# Substitutions in an antibody Fv against a DUF4160 domain-containing protein

The target is a DUF4160 domain-containing protein from Sphingomonas.

Target sequence: MPTVIIIDGIRIEIYTDDHPPPHFHVKAGGMRAKFDISTGELLQGSLDKRSMRKVRQWMRFNGDLLMQVWISSRPR

The binder is an antibody Fv with a heavy chain (HC) and a light chain (LC), each numbered sequentially from its first residue.

Starting design, the first template: VH: DVQLVESGGGLVQPGGSRKLSCSASGFTISKYAMHWVRQAPEKGLEWVAYIWQGGGNKYYADTVKGRFTISRDDPKNTLFLQMTSLRSEDTAMYYCVRQTFYSDGSVSYFWGQGTTLTVSS VL: DIVMTQATSSVPVTPGESVSISCRSSKSLRVNERLNLLYWFLQRPGQSPQLLIYRASNRASGVPDRFSGSGSGTAFTLTISRLEAEDVGVYYCMQSLQPPYTFGAGTKLELK

The predicted pose of the binder on its target:
Amino acid sequence: MPTVIIIDGIRIEIYTDDHPPPHFHVKAGGMRAKFDISTGELLQGSLDKRSMRKVRQWMRFNGDLLMQVWISSRPR
Amino acid sequence: DVQLVESGGGLVQPGGSRKLSCSASGFTISKYAMHWVRQAPEKGLEWVAYIWQGGGNKYYADTVKGRFTISRDDPKNTLFLQMTSLRSEDTAMYYCVRQTFYSDGSVSYFWGQGTTLTVSS
Amino acid sequence: DIVMTQATSSVPVTPGESVSISCRSSKSLRVNERLNLLYWFLQRPGQSPQLLIYRASNRASGVPDRFSGSGSGTAFTLTISRLEAEDVGVYYCMQSLQPPYTFGAGTKLELK
Repeated sequence: MPTVIIIDGIRIEIYTDDHPPPHFHVKAGGMRAKFDISTGELLQGSLDKRSMRKVRQWMRFNGDLLMQVWISSRPR
Repeated sequence: DVQLVESGGGLVQPGGSRKLSCSASGFTISKYAMHWVRQAPEKGLEWVAYIWQGGGNKYYADTVKGRFTISRDDPKNTLFLQMTSLRSEDTAMYYCVRQTFYSDGSVSYFWGQGTTLTVSS
Repeated sequence: DIVMTQATSSVPVTPGESVSISCRSSKSLRVNERLNLLYWFLQRPGQSPQLLIYRASNRASGVPDRFSGSGSGTAFTLTISRLEAEDVGVYYCMQSLQPPYTFGAGTKLELK
């Protein structure tokens, strides 16, 4: 089961046992994207301009949270 | 041998300024998030500031926001805390802290020895 | 800001006994079914703090198995079984869910 975080209608998901590098998925307004947790780079997909701005601002403050979810979601 | 050594404390007048330094050895700080945590005499721990690897993301406790600036000089392997408009309640031991998240899911917080700042007339 | 409360400020202890220290948060620290972003630190007399427990229940490297963490959501417990004299000091809980990160006021263990 993925960890789900909702910010202003934007759905952020971190999947259990997903492939490196550490990343999270975003779903907003029918669009989907993947971001690198460490760099903030868009790895795949796209979002509308407003959603992109919100996600990038949110991840500036939540990189630790995202990484802690990622590392705790790995098999040992 | 991993070390964090804080310096730059001492006695400062209220309203004054001071820059604390934290020199790292045995590792490169460029790969890690770094924190300042302080402890007033006979008191508990208070988180002060945080800087992400790469230096772009910085956070501050409300008690220091607008007065303190965290920065890093990764080539010199040094973390800084620039303090201005100092008050008596800023008197504390200041710790430099390295945060590490490992790929196996483990976490480390490595603390320096601390440097004491005293803000007094 | 998330307020962390350690209701007990001091606990007199005897080596060999088991001791529990409580911590409560003003907001749930639970991110998912298994993940609670709560950390425990120990500060021994005259020393810098050290990490004991991360994510509520995981022992940090080098921490003896007599230390264990439990709890979820807003209520957490650190338990020390077969307490040793070197376990005296001040125990702090910290939330790592969101900045500003915040500590409890500490619970001091001291020999009777």

The structures are computed, and so is every effect on binding, judged from how a structure prediction model rates the interface; nothing here is measured.

## 1. LC tyrosine 54 to asparagine

This substitution lies in the light-chain framework, just before CDR-L2. In the template, LC Tyr54 makes no steady contact with the target, but its neighbour LC Arg55 packs against target Ser72.

Predicted binding is weaker, and the template stays as it is. LC Asn54 makes no steady contact either. The differences lie elsewhere: HC Tyr50 loses its hydrogen bond to and packing on target Asp64, and LC Arg55 leaves Ser72, which LC Leu35 now covers. Losing a large aromatic side chain beside CDR-L2 may disturb the loop, but the contacts do not prove it.

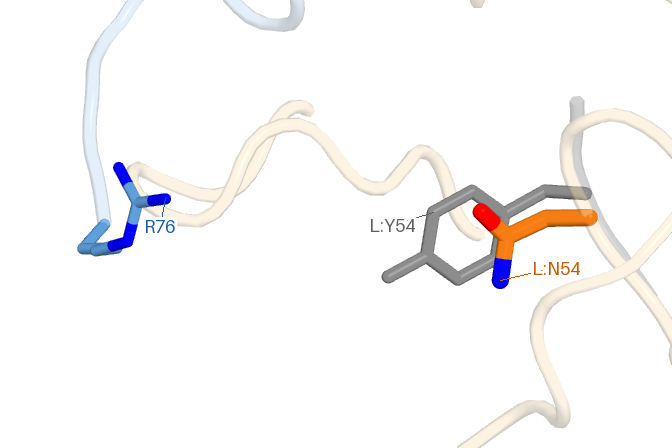
LC tyrosine 54 to asparagine, with the old side chain in gray, the new one in orange and target Arg76 in blue. These views use one predicted model apiece and draw its polar contacts as dashes; only those that persist from model to model count as bonds in the text.

## 2. HC asparagine 57 to serine

HC Asn57 sits in CDR-H2 and packs on target Arg60, at the start of the helical part of the site. Serine is also polar, but smaller.

The modelled interface improves, and serine 57 enters the template. HC Ser57 still packs on Arg60. Around it, HC Gln53 gains a hydrogen bond to target Ser38, LC Arg55 gains one to Gln68, and LC Leu37 reaches Leu65. In exchange, HC Tyr50 gives up its contacts with Asp64, and LC Ser96 loses its side-chain hydrogen bond to Gln68. The smaller side chain perhaps lets the two surfaces settle differently, since its own contact hardly changes.

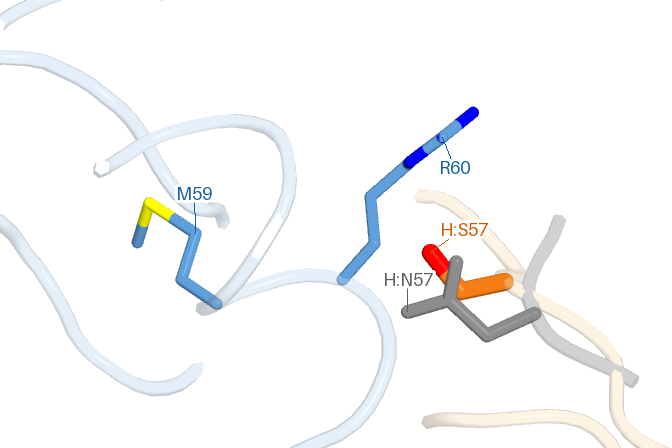
HC asparagine 57 to serine, shown with target Met59 and Arg60.

## 3. HC tryptophan 52 to glycine, HC glycine 105 to isoleucine, LC valine 31 to isoleucine

Three loops change together. HC Trp52, in CDR-H2, packs on target Gly63, Asp64 and Met67. HC Gly105, in CDR-H3, only grazes Ile71, and LC Val31, in CDR-L1, packs on Leu65.

This combination is predicted to bind far worse, so the template is kept. The model finds no reliable placement for the variant, which leaves no new contacts to read. Glycine has no side chain to replace the broad tryptophan surface, a likely part of the loss, although the three substitutions cannot be separated.

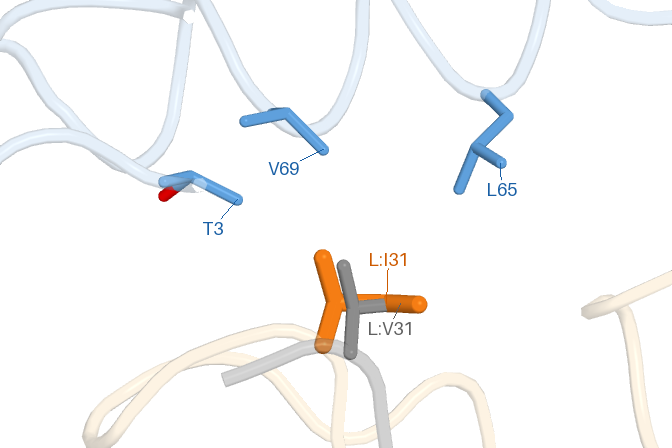
LC valine 31 to isoleucine, with target Thr3, Leu65 and Val69.

## 4. HC phenylalanine 101 to tyrosine

HC Phe101, in CDR-H3, packs on target Asp64, Met67, Gln68 and Ile71, all on one helical stretch. Tyrosine keeps the aromatic ring and adds a hydroxyl group.

Predicted affinity is essentially unchanged, and phenylalanine remains in the template. HC Tyr101 keeps all four packing contacts and adds a hydrogen bond to Asp64. HC Ser57 and HC Tyr59 also gain hydrogen bonds to the target backbone. Against this, LC Arg55 loses its hydrogen bond to Gln68 and its packing on Ile71, and LC Leu37 leaves Leu65. Gains on the heavy-chain side may be offset by these light-chain losses.

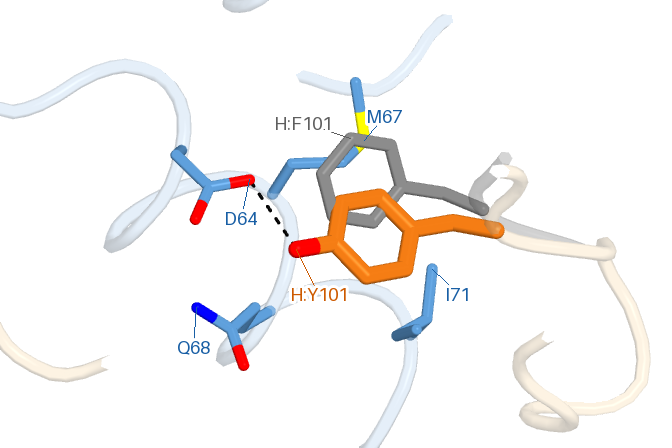
HC phenylalanine 101 to tyrosine, with target Asp64, Met67, Gln68 and Ile71.

## 5. HC phenylalanine 101 to arginine, HC tyrosine 102 to isoleucine, LC arginine 55 to aspartate

HC Phe101 again meets Asp64, Met67, Gln68 and Ile71 of the target, while its neighbour HC Tyr102 only brushes Ile71. LC Arg55, in CDR-L2, hydrogen-bonds to Gln68 and packs on Gln68, Ile71 and Ser72.

Predicted affinity falls steeply, and the template does not change. With no trustworthy pose for the variant, its contacts are unknown. Arginine at HC 101 puts a charged, flexible chain where an aromatic ring had covered Met67 and Ile71, which may be costly; the other two substitutions could contribute as well.

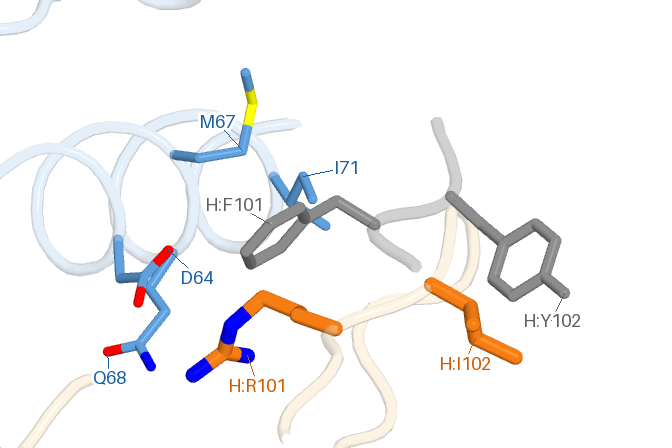
HC phenylalanine 101 to arginine and HC tyrosine 102 to isoleucine, with target Asp64, Met67, Gln68 and Ile71.

## 6. HC tyrosine 50 to arginine, LC asparagine 32 to histidine, LC tyrosine 39 to tryptophan

HC Tyr50, in CDR-H2, now has only marginal contact with target Arg60 and Phe61. The two CDR-L1 residues do more: LC Asn32 hydrogen-bonds to Thr3, on a target strand, and LC Tyr39 hydrogen-bonds to Gln68.

The modelled interface deteriorates severely, and the template stands. The variant cannot be placed with confidence. One possible cost is the positive charge that HC arginine 50 brings close to target Arg60, but the result belongs to all three substitutions together.

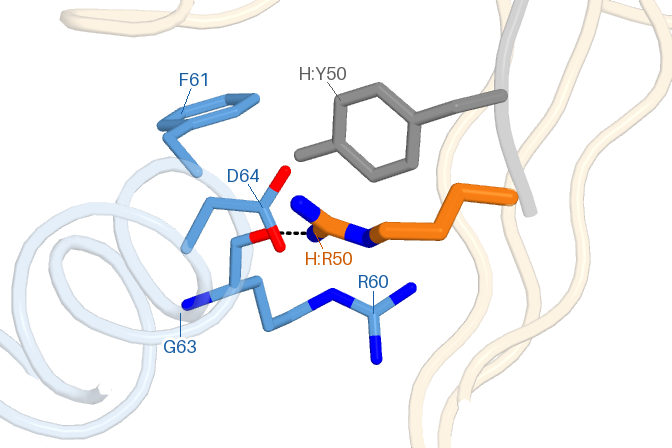
HC tyrosine 50 to arginine, with target Arg60, Phe61, Gly63 and Asp64.

## 7. HC serine 57 to asparagine, LC arginine 55 to aspartate, LC proline 99 to isoleucine

The first substitution restores the original residue at HC 57, where serine packs on target Arg60. LC Arg55 holds Gln68 by a hydrogen bond and packs on Gln68, Ile71 and Ser72. LC Pro99, in CDR-L3, barely meets Phe61.

Far weaker binding is predicted, and none of the three is carried forward. Again the model gives no dependable arrangement. Aspartate is shorter than arginine and carries the opposite charge, so it probably cannot replace the contacts of LC Arg55. How much each substitution costs remains open.

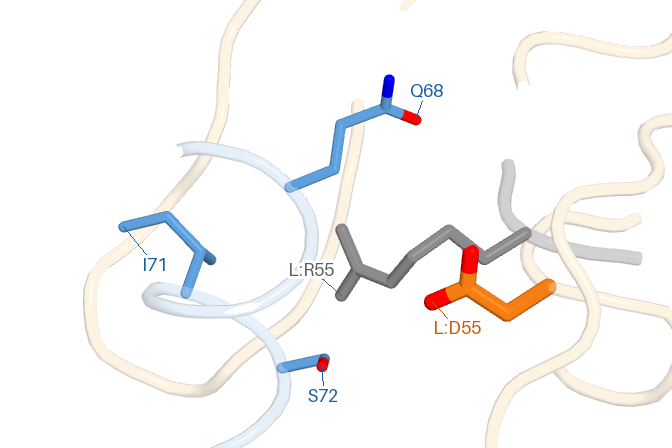
LC arginine 55 to aspartate, with target Gln68, Ile71 and Ser72.

## 8. HC tryptophan 52 to asparagine, HC phenylalanine 101 to valine, LC asparagine 32 to leucine

HC Trp52 covers target Gly63, Asp64 and Met67, and HC Phe101 covers Asp64, Met67, Gln68 and Ile71. Across the interface, LC Asn32 hydrogen-bonds to Thr3.

The trio is predicted to bind much worse than the template, which is retained. No pose is reliable enough to show what the new side chains touch. Two large aromatic residues that share Asp64 and Met67 give way to smaller ones, and this lost surface is a plausible cause. Leucine 32 may add to it, since its side chain cannot form a hydrogen bond.

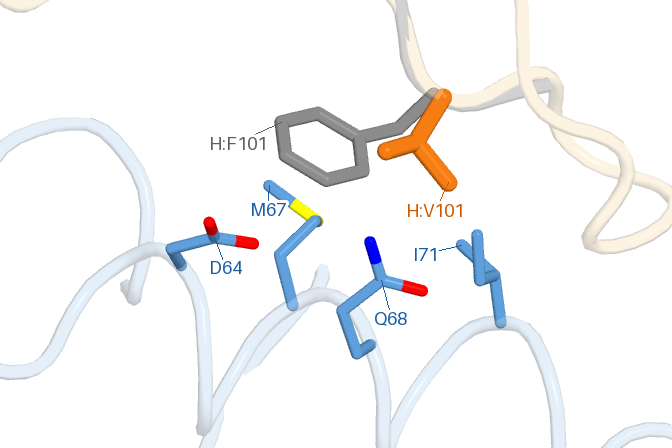
HC phenylalanine 101 to valine, laid onto the earlier design's pose, with target Asp64, Met67, Gln68 and Ile71.

## 9. HC phenylalanine 101 to isoleucine

Here HC 101 changes alone. Phenylalanine packs on target Asp64, Met67, Gln68 and Ile71; isoleucine is also hydrophobic, but branched and without a ring.

Predicted binding is far weaker, and phenylalanine stays in the template. The model offers no confident placement of HC Ile101. Because nothing else differs, the loss belongs to this substitution. Hydrophobic character alone does not seem to be enough here; the aromatic ring probably matters.

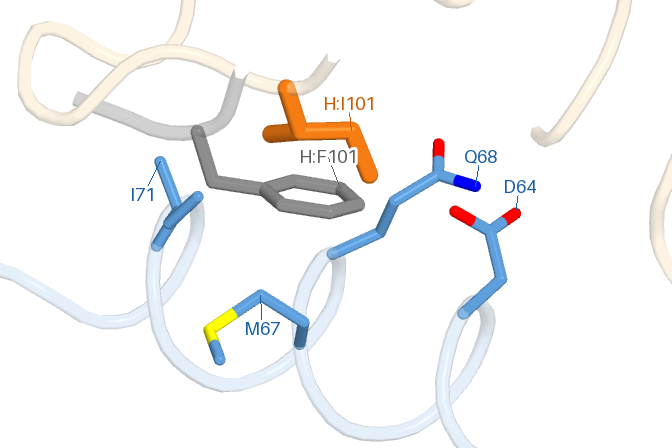
HC phenylalanine 101 to isoleucine, with target Asp64, Met67, Gln68 and Ile71.

## 10. HC lysine 58 to leucine, HC tyrosine 59 to phenylalanine, HC phenylalanine 101 to glycine

In CDR-H2, HC Lys58 lightly touches target Phe61, and HC Tyr59 packs on the same residue. In CDR-H3, HC Phe101 packs on Asp64, Met67, Gln68 and Ile71.

Predicted affinity drops by a large margin, leaving the template as before. This time the contacts can be read. HC Phe59 still packs on Phe61, HC Leu58 has no steady contact, and HC Gly101 just reaches Ile71. HC Tyr102 moves onto Pro22 and Met67, while LC Arg55 loses Ile71. The missing side chain at HC 101 is the clearest gap and a likely cause, though not an isolated one.

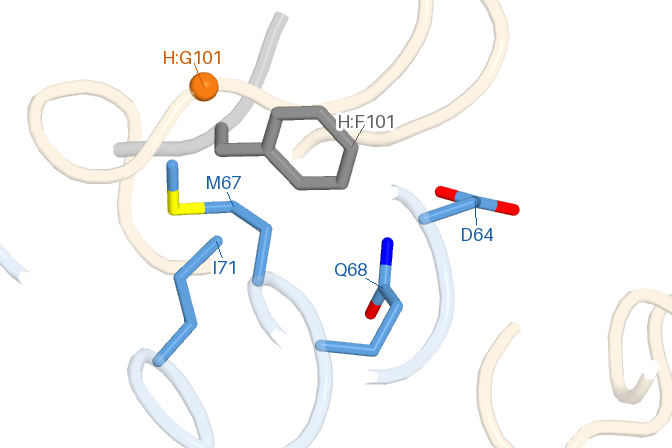
HC phenylalanine 101 to glycine, with target Asp64, Met67, Gln68 and Ile71.

## 11. LC asparagine 36 to serine

LC Asn36 belongs to CDR-L1 but makes no steady contact with the target. Serine is a smaller polar replacement.

The predicted binding holds level, and asparagine stays in the template. LC Ser36 makes no steady contact either, and no other contact changes. A modest polar exchange away from the target would be expected to matter little.

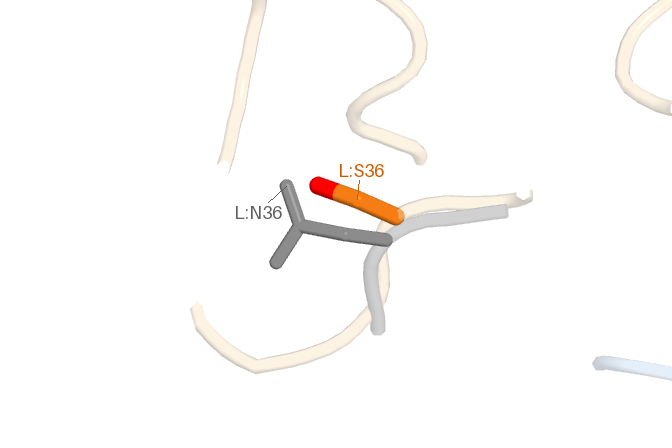
LC asparagine 36 to serine, where no target residue is close enough to be drawn.

## 12. HC alanine 33 to methionine, HC tyrosine 102 to asparagine, HC glycine 105 to histidine

HC Ala33, in CDR-H1, has no steady target contact. In CDR-H3, HC Tyr102 and HC Gly105 each touch Ile71 only faintly.

The modelled interface improves, and all three substitutions join the template. HC Met33 now packs on Asp64, and HC His105 packs on Ile71 and on Arg74 in the neighbouring loop; HC Asn102 has no steady contact. HC Trp52 and HC Ser57 gain hydrogen bonds to the backbone of Ser38 and Arg60, respectively. HC Gln53 loses its bond to Ser38, and LC Leu37 leaves Leu65. The larger side chains at HC 33 and 105 probably help by covering more of the target, but the gain cannot be divided among the three.

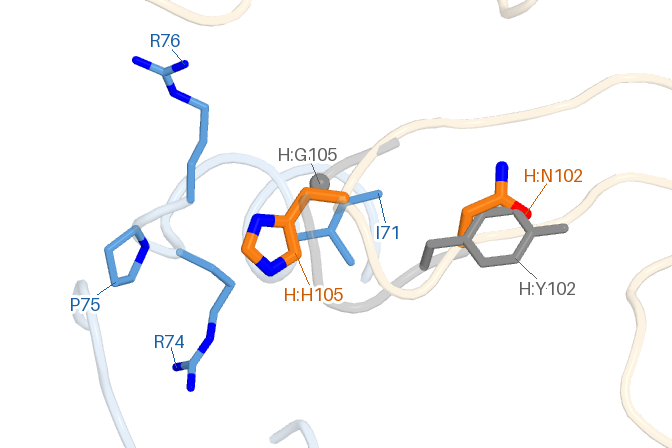
HC glycine 105 to histidine and HC tyrosine 102 to asparagine, with target Ile71, Arg74, Pro75 and Arg76.

## 13. HC phenylalanine 101 to tyrosine

The substitution from step 4 returns in a changed setting, with methionine 33, asparagine 102 and histidine 105 now present on HC. HC Phe101 still packs on target Asp64, Met67, Gln68 and Ile71.

This time the variant is predicted to bind better, and tyrosine 101 enters the template. It hydrogen-bonds to Asp64 and keeps its packing on Asp64, Met67 and Ile71, though not on Gln68. HC Trp52 gains packing on Met67, HC Gln53 regains its hydrogen bond to Ser38, and HC Ser57 packs on Phe61. The Asp64 bond also formed in step 4 without a net gain, so the altered surroundings probably matter too.

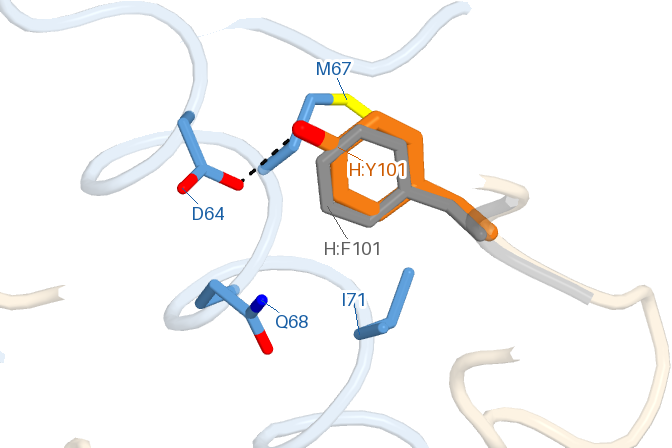
HC phenylalanine 101 to tyrosine, with target Asp64, Met67, Gln68 and Ile71.

## 14. HC glutamine 53 to glutamate, HC tyrosine 101 to arginine, LC tyrosine 101 to arginine

HC Gln53 hydrogen-bonds to target Ser38. The two tyrosines numbered 101, one in CDR-H3 and one in CDR-L3, both hydrogen-bond to Asp64, and the HC residue also packs on Asp64, Met67 and Ile71.

Predicted binding is far weaker, and the template keeps its original three residues. The variant has no reliable pose. Arginine could in principle attract the negative charge of Asp64, yet any such benefit does not rescue the combination; lost aromatic packing is a possible reason.

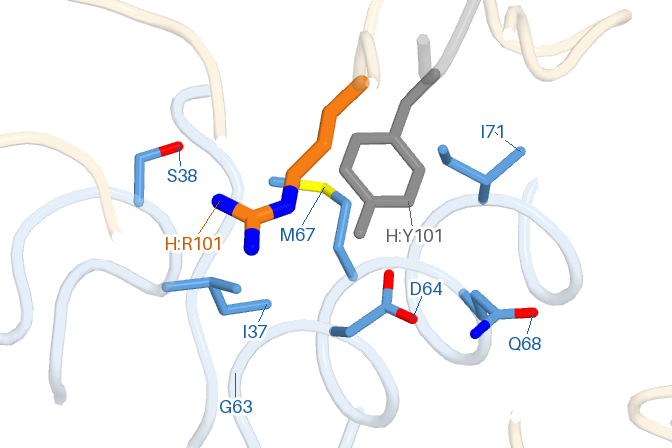
HC tyrosine 101 to arginine, with target Ile37, Ser38, Gly63, Asp64, Met67, Gln68 and Ile71.

## 15. HC tyrosine 101 to tryptophan, LC leucine 35 to tyrosine, LC arginine 55 to leucine

HC Tyr101 combines its hydrogen bond to target Asp64 with packing on Asp64, Met67 and Ile71. LC Leu35, in CDR-L1, packs on Val69. LC Arg55 hydrogen-bonds to Gln68 and packs on Ile71 and Ser72.

The outcome is a large predicted loss of affinity, and the template is unchanged. No confident contacts are available. Leucine at LC 55 cannot make a side-chain hydrogen bond to Gln68, which may contribute. Whether tryptophan at HC 101 would be tolerated alone is not resolved.

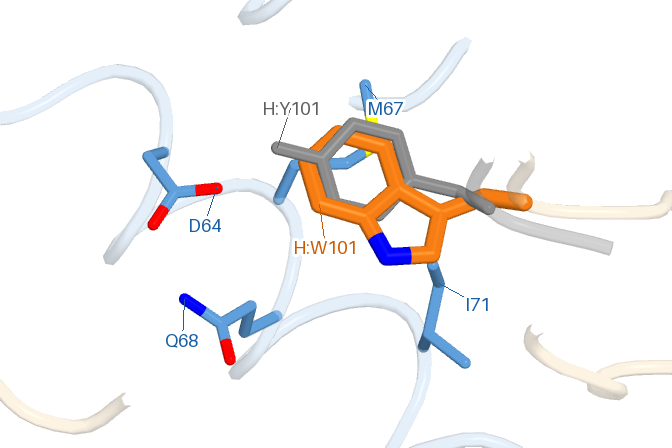
HC tyrosine 101 to tryptophan, with target Asp64, Met67, Gln68 and Ile71.

## 16. HC tyrosine 50 to alanine, HC tyrosine 59 to methionine, LC leucine 35 to tyrosine

HC Tyr50 has slight contact with target Arg60 and Phe61, and HC Tyr59 packs on Phe61. LC Leu35 packs on Val69.

The modelled interface is much worse, and the template survives intact. The new side chains have no dependable positions. Tyrosine is bulkier than leucine and may fit poorly against Val69, but the two HC substitutions also remove aromatic rings, so the cause stays unassigned.

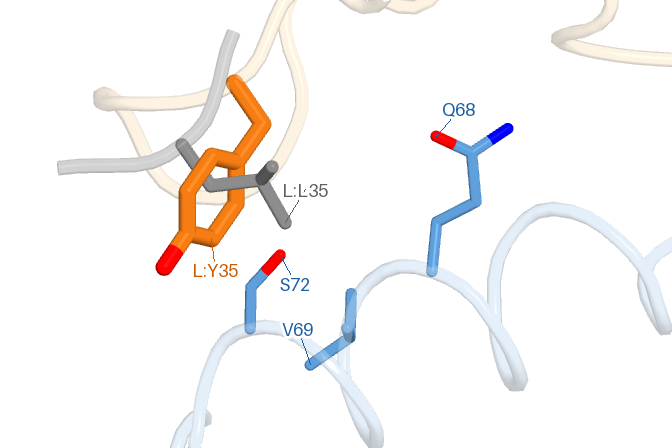
LC leucine 35 to tyrosine, with target Gln68, Val69 and Ser72.

## 17. LC asparagine 58 to tyrosine

LC Asn58, in CDR-L2, makes no steady contact with the target. Tyrosine is larger and aromatic, with more reach.

Predicted affinity stays about the same, and asparagine is kept. LC Tyr58 only skims Arg76, while HC Ser57 gains packing on Arg60. So slight a new contact probably adds little.

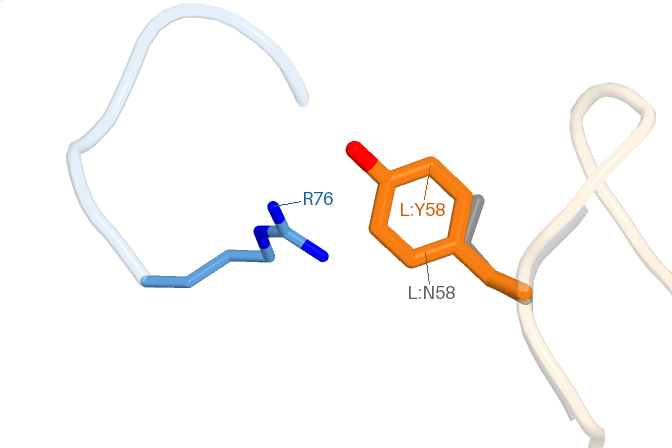
LC asparagine 58 to tyrosine, with target Arg76.

## The best design and what this target wants

The best design is the template set in step 13. It carries methionine 33, serine 57, tyrosine 101, asparagine 102 and histidine 105 on HC, with the light chain unchanged, and is predicted to bind far better than the starting design.

Final design: VH: DVQLVESGGGLVQPGGSRKLSCSASGFTISKYMMHWVRQAPEKGLEWVAYIWQGGGSKYYADTVKGRFTISRDDPKNTLFLQMTSLRSEDTAMYYCVRQTYNSDHSVSYFWGQGTTLTVSS VL: DIVMTQATSSVPVTPGESVSISCRSSKSLRVNERLNLLYWFLQRPGQSPQLLIYRASNRASGVPDRFSGSGSGTAFTLTISRLEAEDVGVYYCMQSLQPPYTFGAGTKLELK

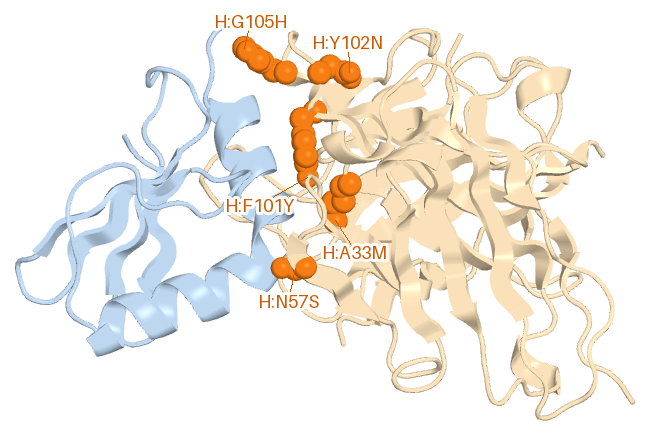
The whole final complex, with the target in pale blue, the binder in pale orange and the side chains that differ from the start as orange spheres.

The predictions favor an aromatic residue at HC 101, facing target Asp64, Met67 and Ile71. Phenylalanine serves, and tyrosine is better once HC 33, 102 and 105 have changed. Isoleucine fails alone; valine, glycine, arginine and tryptophan fail only in combinations, so their separate costs are uncertain.

Around this centre, serine suits HC 57 beside Arg60 and Phe61. Methionine at HC 33 and histidine at HC 105 add packing on Asp64 and on Ile71, Arg74 and Pro75, but their gain came jointly with asparagine 102. Keeping HC Trp52 broad and aromatic is prudent, as is keeping HC Tyr59 for Phe61, though neither was tested alone.

On the light chain, the safest course is to retain Arg55 for Gln68, Ile71 and Ser72, Asn32 for Thr3, Leu35 for Val69, and Tyr39 for Gln68. Every combination that altered one of them was predicted to be far worse, without showing which change was to blame. LC Tyr54 deserves care despite lacking direct contact, whereas the changes tried at LC 36 and 58 make little difference. What to avoid above all is trading the ring at HC 101 for an aliphatic side chain.